Designing a nanobody against an actinomycete cupin domain

The target is a cupin domain-containing protein from Actinomycetes, and the sequence used may be a single domain of it. The site spans a short helical stretch, several strands and neighbouring loops, mixing hydrophobic and charged side chains. All structures and outcomes here were computed, and none was measured in an experiment.

Target sequence: MGDLFEESVNGSPAVNRFVDTIGFSFGVDARKSRLTPKSFDHLEVFLGVLEPYGSTGVEPYSHGDSEELLLVIDGEVEATVGDQTFHLSALDSLPYSSSKAHRVAESAGEQATVLWAIAPPSY

Starting nanobody: QVQLQESGGGLVQAGGSLRLSCAASGSPISDFWVTWYRQAPGKQREWVATMFGNGYETYASSVEGRFTLSRDNAKNTVYLQMNSLKPEDTAVYYCNLRVLLRSYWGQGTQVTVSS

In silico complex, binder last:
């Protein structure tokens, strides 16, 4: 199958270069990139870029039953988990269950960069 | 030191075209993610389009198919070709250069589209 040729040719670890991290559009004015291979069974990590007031979507969502961590790398976001709202700035983090409805939105009018770590994978 | 200058704004009638330029100095423009934003009076800043370091381009849905990014490495410049302009495109357009966690902004260039 083509999947074998889409992974590392040598099977060795390879660096994800930030400048080559394209990702795909999701939500509203946001992109995310998978940093971990789809073949990982225990961990998935995404890098997210939210444009000014961009978000994971208009409505909160849930997925699987996993432990999830939101980490802000740069910028400011508002996170909603269940019925609670939290403000996060650079290097703040918020752990939650992926089964709870959650939403993340950029909140200061500047691009924000975030990371989601999810164990086990639920995407 | 990294600096940038935007140019190419102006007054144009609906259906017309403009080409905006984002010229960088101090570092190769291909080292940056280059993003265009726009802001109309009384409105929030809006993402328009991004060119990634490897040349991949992505566009906001409101401009997809009408706006096109390009890059001239010899002139250290990214262009935004804006076609089929609408009055809703009226705004100050800003270029942003990003490398890792650092951003550099221009002063903006005014685009006015009359009906």
């Amino acid at each position: 199958m083509g999947d074998l040729f889409e992974e590392s040719v040598n099977g060795s670890p390879a660096v994800n270069r930030f400048v080559d991290t394209i990702g795909f559009s999701f939500g509203v004015d946001a992109r995310k990139s998978r940093l971990t291979p789809k073949s990982f069974d225990h961990l998935e990590v995404f890098l997210g870029v939210l444009e000014p007031y961009g978000s994971t979507g208009v409505e909160p969502y849930s997925h699987g039953d996993s432990e999830e961590l939101l980490l802000v790398i740069d910028g400011e976001v508002e996170a909603t988990v269940g019925d609670q709202t939290f403000h996060l700035s650079a290097l703040d983090s918020l752990p939650y269950s992926s089964s709870k409805a959650h939403r993340v939105a950029e909140s200061a009018g500047e691009q924000a960069t975030v990371l989601w770590a999810i164990a086990p994978p639920s995407y | 030191q990294v600096q940038l200058q935007e140019s190419g704004g102006g007054l144009v009638q609906a259906g017309g075209s403009l080409r905006l330029s984002c010229a960088a100095s101090g570092s190769p423009i291909s080292d940056f993610w280059v993003t265009w934003y726009r802001q109309a009076p009384g409105k929030q800043r809006e993402w328009v389009a991004t060119m990634f370091g490897n040349g991949y381009e992505t566009y906001a849905s409101s401009v997809e198919g009408r706006f096109t990014l390009s890059r001239d490495n010899a002139k250290n410049t990214v262009y935004l070709q804006m076609n089929s302009l609408k009055p809703e495109d009226t705004a100050v357009y800003y270029c942003n250069l990003r490398v890792l966690l650092r951003s550099y902004w221009g002063q903006g260039t005014q685009v006015t589209v009359s009906s």

Residues are numbered sequentially along each chain, without an antibody scheme. In the starting model, the nanobody's framework lay against target Glu51, Pro52 and Tyr53, CDR1 against Phe18 and Val49, and CDR2 against Ile22 and Arg31, while CDR3 reached Phe18, Ile73, Asp74, Gln111 and Thr113. Mutations were made in the nanobody, and each design was compared with the best so far, called the working design.

The first design changed threonine 50 to histidine in CDR2, where the threonine grazed target Glu51. The predicted effect was strongly negative. No reliable binding pose emerged, perhaps because the ring needed more room than this position offered.

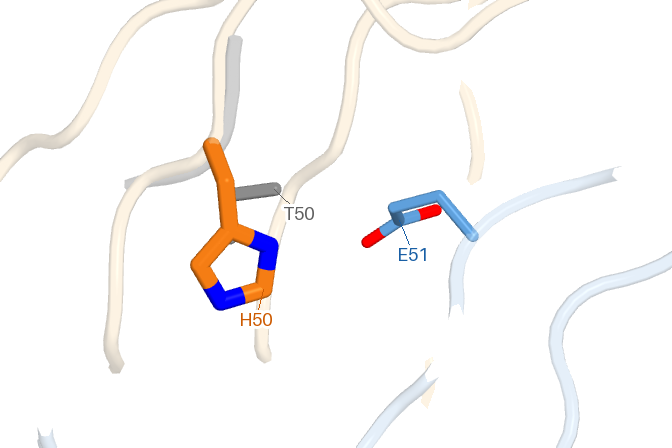
Threonine 50 to histidine near target Glu51, laid onto the earlier design's pose, with the old side chain gray, the new one orange and target residues blue. Only one of the repeated predictions is pictured each time, with dashes for its possible hydrogen bonds; a bond that most other predictions lack is treated as absent in the text.

Also in CDR2, threonine 58 to tyrosine replaced a residue in faint contact with target Ser25 and Arg31. This had a negative predicted effect and left the pose uncertain. A large, rigid ring may have been hard to accommodate.

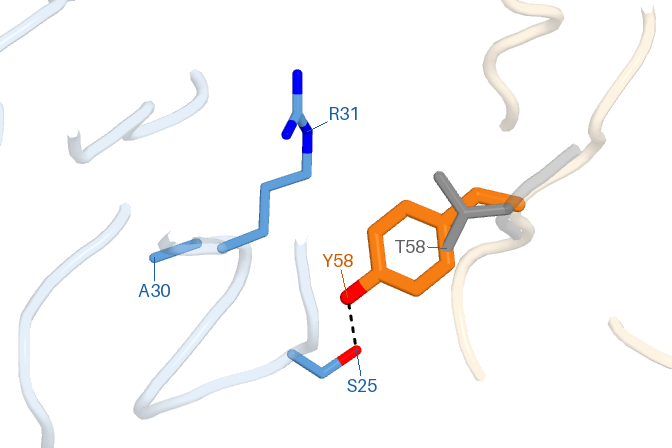
Threonine 58 to tyrosine, with target Ser25, Ala30 and Arg31.

The next design paired asparagine 54 to lysine with threonine 58 to methionine. Asn54, in CDR2, had rested on target Ile22, and Thr58 had only brushed Ser25 and Arg31. The predicted effect was positive, and this became the working design. Lys54 formed a salt bridge with target Asp20 and Met58 packed against Phe24 and Arg31, although binder Trp33 lost target Val49. Charge pairing and a longer, flexible hydrophobic side chain were both plausible gains, but neither was tested alone.

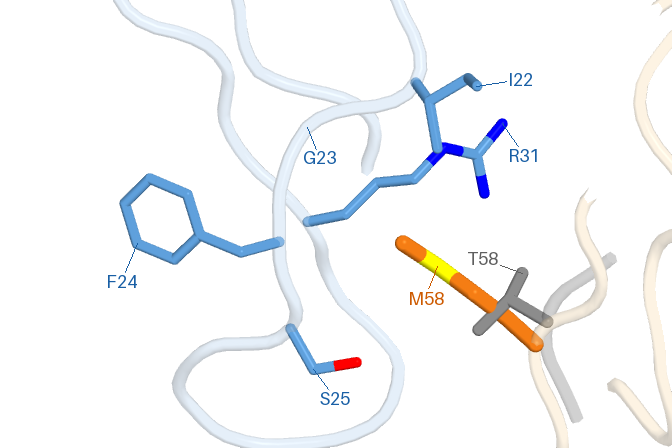
Threonine 58 to methionine, with target Ile22, Phe24, Ser25 and Arg31.

In CDR3, leucine 101 to tyrosine altered a residue that sat against target Ile73. Its predicted effect was sharply negative, with no dependable pose. This spot may suit a compact aliphatic side chain better than a long aromatic one.

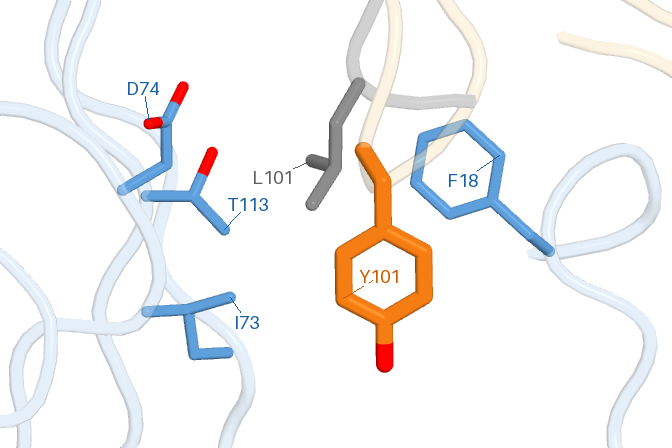
Leucine 101 to tyrosine, with target Phe18, Ile73, Asp74 and Thr113.

Phenylalanine 52 to leucine came together with arginine 98 to serine. Phe52 in CDR2 had packed against target Ile22 and Arg31, while Arg98 in CDR3 had hydrogen-bonded to Gln111 and Thr113. A large negative effect was predicted, and the nanobody could not be placed with confidence. Losing either the ring or the long, charged hydrogen-bond donor could have been responsible.

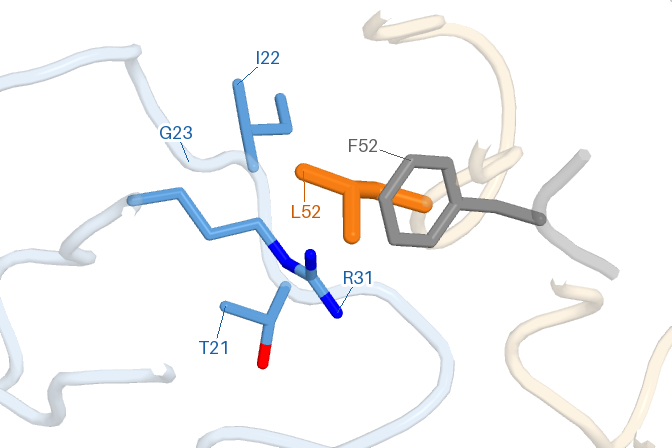
Phenylalanine 52 to leucine, with target Thr21, Ile22, Gly23 and Arg31.

Another design combined phenylalanine 52 to alanine with methionine 58 to isoleucine. Both old residues touched target Arg31, with Phe52 also on Ile22 and Met58 on Phe24. The predicted effect was heavily negative. Ala52 kept only Ile22, and Ile58 met Ile22, Ser25 and Arg31 but missed Phe24. Binder Trp33 gained target Arg31, while binder Arg45 lost target Pro52. The shorter side chains probably filled this surface less well.

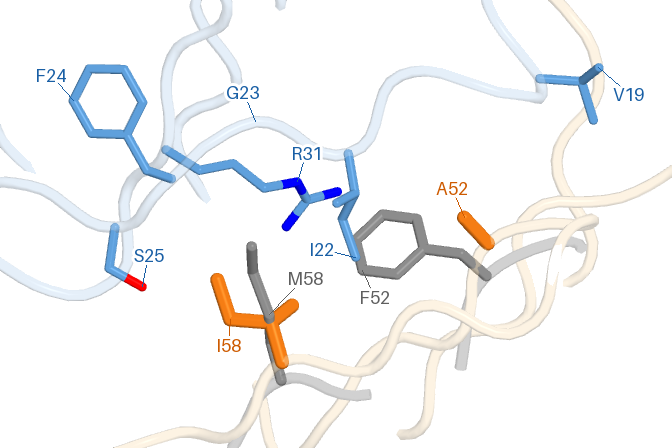
Methionine 58 to isoleucine and phenylalanine 52 to alanine, with target Ile22, Phe24, Ser25 and Arg31.

Phenylalanine 52 to valine and arginine 98 to proline replaced the ring on target Ile22 and Arg31 and the donor to Gln111 and Thr113. For this pair the predicted effect was strongly negative, and no credible pose was found. Proline cannot donate those hydrogen bonds and may have distorted CDR3, though the valine could equally have mattered.

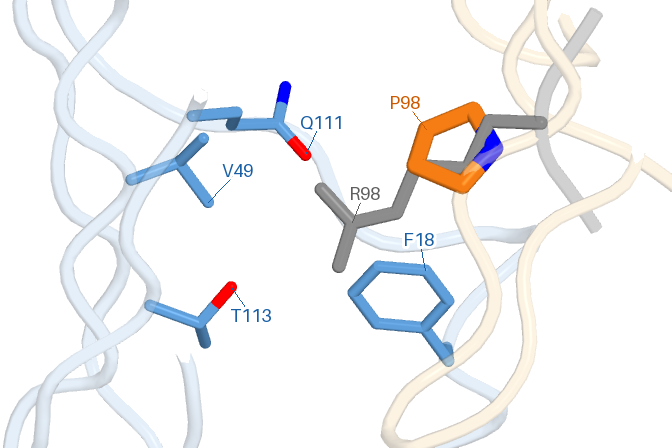
Arginine 98 to proline, with target Phe18, Val49, Gln111 and Thr113.

Phenylalanine 52 to valine was then tried with methionine 58 to asparagine, changing the side chains that covered target Ile22, Phe24 and Arg31. The prediction again showed a large negative effect and no settled pose. Both mutations removed hydrophobic surface, a likely cost that could not be divided between them.

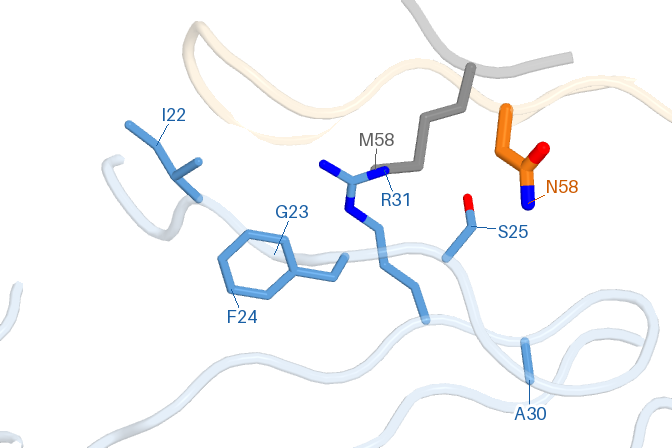
Methionine 58 to asparagine, with target Ile22, Phe24, Ser25 and Arg31.

Phenylalanine 52 to methionine, made alone, exchanged the ring on target Ile22 and Arg31 for a flexible chain. The predicted effect was severely negative. Met52 held Arg31 but not Ile22, and binder Arg45 lost target Pro52. Binder Trp33 gained target Arg31 and Val49, and binder Tyr37 bonded to target Gln111, without making up the loss. This suggested that phenylalanine's flat shape mattered beyond its hydrophobicity.

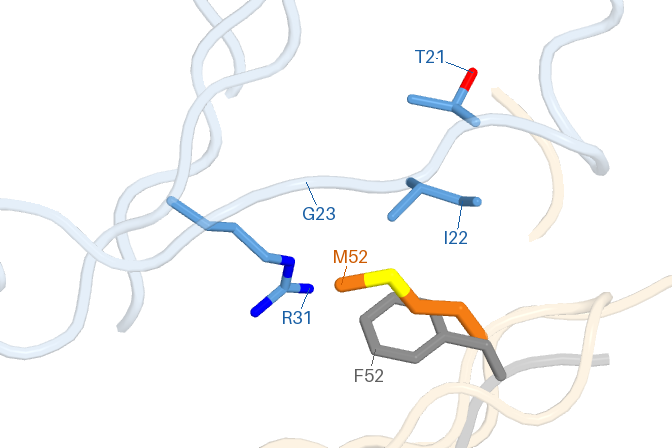
Phenylalanine 52 to methionine, with target Thr21, Ile22, Gly23 and Arg31.

Valine 99 to tyrosine changed a CDR3 residue that had no consistent contact with the target. Here the predicted effect was positive, and Tyr99 joined the working design. The tyrosine made no consistent contact either, so the contacts did not explain the gain. An influence on loop shape was one possibility.

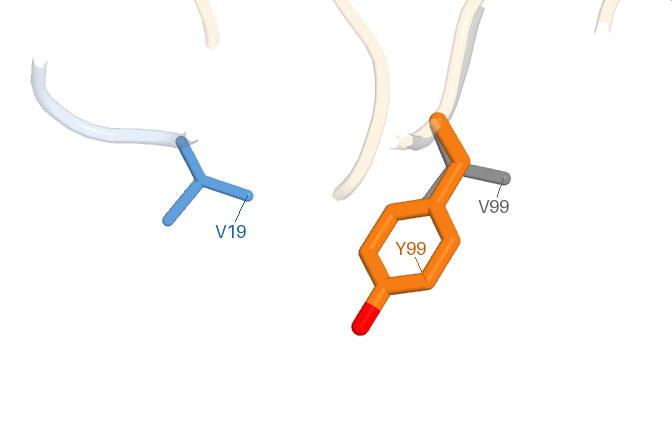
Valine 99 to tyrosine, with target Val19.

Phenylalanine 52 to tyrosine was paired with arginine 98 to lysine. Phe52 lay on target Ile22 and Arg31, and Arg98 by now made a salt bridge with Asp74 and a hydrogen bond to Gln111. Together they had a negative predicted effect. Lys98 preserved both polar links but no longer packed on Gln111. Tyr52 packed against and hydrogen-bonded to Arg31 but left Ile22, and binder Met58 added target Ser25. The new hydrogen bond may not have repaid the lost packing.

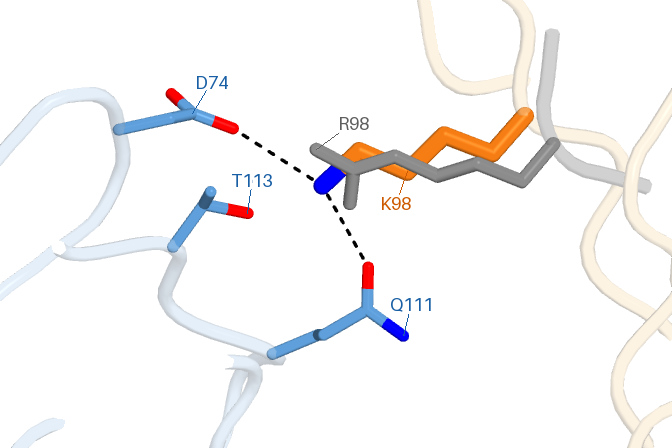
Arginine 98 to lysine, with target Asp74, Gln111 and Thr113.

Arginine 98 to lysine was next combined with tyrosine 56 to aspartate in CDR2. Arg98 had engaged target Asp74 and Gln111, and Tyr56 had leaned on Ile22. The predicted effect was positive, and both mutations were carried forward. Lys98 kept the salt bridge and hydrogen bond, while Asp56 had no lasting target contact. Binder Trp33 traded target Val19 for Val49, Lys54 packed on target Asp20, and Tyr99 reached target Phe18. The nanobody may have seated better, though neither mutation could be credited alone.

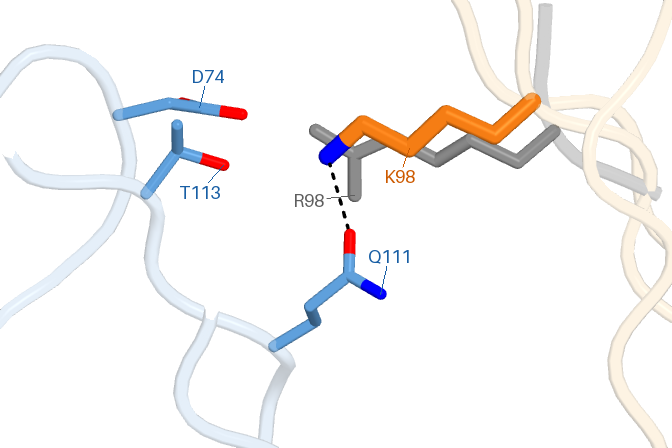
Arginine 98 to lysine, with target Asp74, Gln111 and Thr113.

Phenylalanine 52 to isoleucine and tyrosine 99 to leucine replaced rings resting on target Arg31 and Phe18, respectively. This design's predicted effect was negative. Ile52 moved to target Asp20, Thr21 and Ile22, and Leu99 touched Phe18 and Val19. Binder Trp33 and Lys98 gained hydrogen bonds to the target backbone, but Lys98 lost its earlier bond to Gln111 and Lys54 its salt bridge to Asp20. Those losses, with the departure from Arg31, may have outweighed the gains.

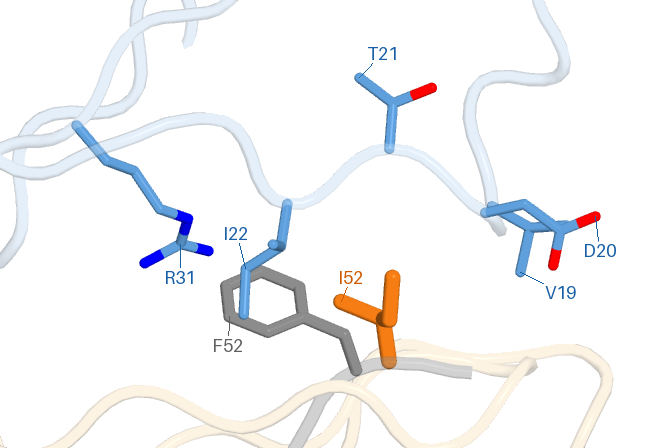
Phenylalanine 52 to isoleucine, with target Asp20, Thr21, Ile22 and Arg31.

Tyrosine 99 to leucine was also tried with tryptophan 33 to leucine in CDR1. Both old rings touched target Phe18, and Trp33 extended to Thr21 and Val49. The effect was predicted to be negative. The leucines reached only Phe18 and the pose shifted. Binder Tyr37 left target Glu51 and Pro52, where binder Trp47 made new contacts. The larger rings had probably helped hold the nanobody's orientation.

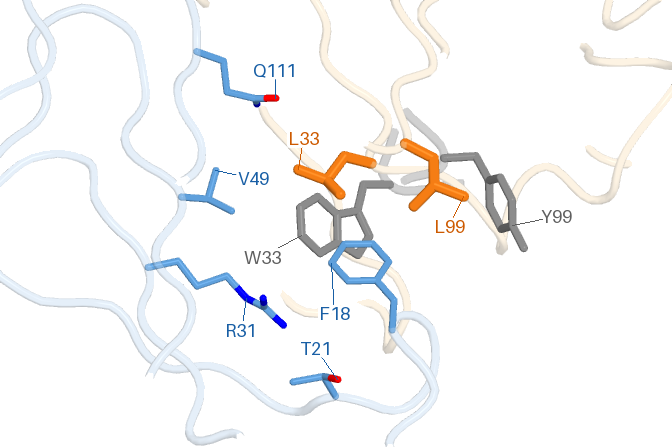
Tryptophan 33 to leucine and tyrosine 99 to leucine, with target Phe18, Thr21, Val49 and Gln111.

Aspartate 31 to asparagine in CDR1 accompanied tyrosine 99 to glycine. Binder Asp31 had skimmed target Phe18 and Val19, while Tyr99 packed on Phe18. A negative predicted effect followed. Asn31 stayed peripheral and Gly99 hardly reached Phe18. Binder Gly53 gained a backbone hydrogen bond to target Val19, but the Lys54 salt bridge to target Asp20 and the Lys98 bond to target Gln111 disappeared. Glycine may have loosened CDR3, although it was not tested separately.

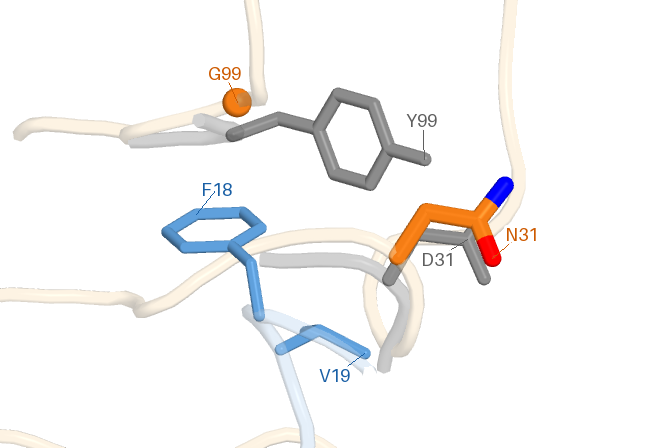
Aspartate 31 to asparagine and tyrosine 99 to glycine, with target Phe18 and Val19.

Threonine 50 to serine came with tyrosine 99 to asparagine. Thr50 had lightly touched target Arg31 and Glu51, and Tyr99 had covered Phe18. The predicted effect was strongly negative. Ser50 hydrogen-bonded to Arg31 and Glu51, and Asn99 still met Phe18, but binder Tyr37 lost target Glu51 and binder Trp33 lost target Thr21. Serine may have competed with Tyr37 for Glu51, or asparagine may have been a poor substitute for the ring.

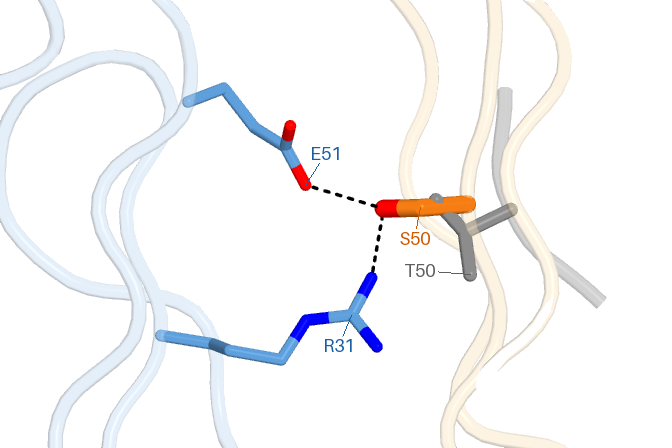
Threonine 50 to serine, with target Arg31 and Glu51.

The best design overall carried asparagine 54 to lysine, tyrosine 56 to aspartate, threonine 58 to methionine, arginine 98 to lysine and valine 99 to tyrosine. Its predicted binding was far better than that of the starting nanobody, and its interface was modelled with confidence.

Final nanobody: QVQLQESGGGLVQAGGSLRLSCAASGSPISDFWVTWYRQAPGKQREWVATMFGKGDEMYASSVEGRFTLSRDNAKNTVYLQMNSLKPEDTAVYYCNLKYLLRSYWGQGTQVTVSS

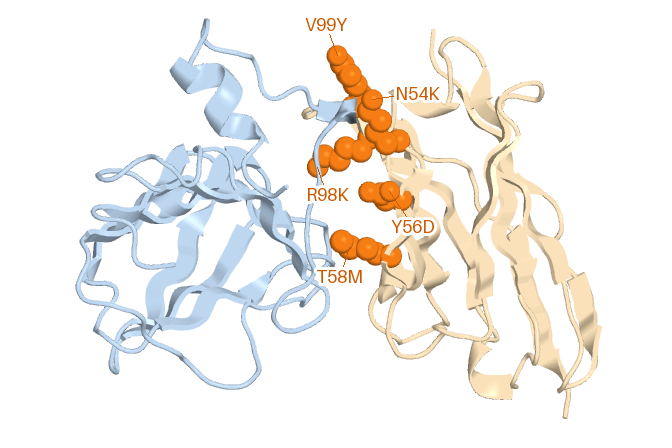
The final complex, with the target pale blue, the nanobody pale orange and side chains that differ from the start as orange spheres.

For this target, the predictions favored a binder that covered target Phe18 with Trp33, Tyr99 and Leu100, and placed Phe52 and Met58 against target Arg31, with the methionine reaching Phe24. They favored positive charges at binder positions 54 and 98, facing target Asp20 and Asp74, although these entered only through paired mutations. The framework residues Tyr37, Gln44, Arg45 and Trp47, never mutated, held target Glu51, Pro52 and Tyr53, with Arg45 also pairing with Glu110. Binder position 56 did not need its ring.

The predictions argued against larger rings at binder positions 50, 58 and 101, and against replacing Phe52, since every design that did so fell behind. Designs with smaller residues at 33 or 99 also fared worse, though always alongside a second mutation. New hydrogen bonds were a poor guide when established packing or salt bridges were lost with them.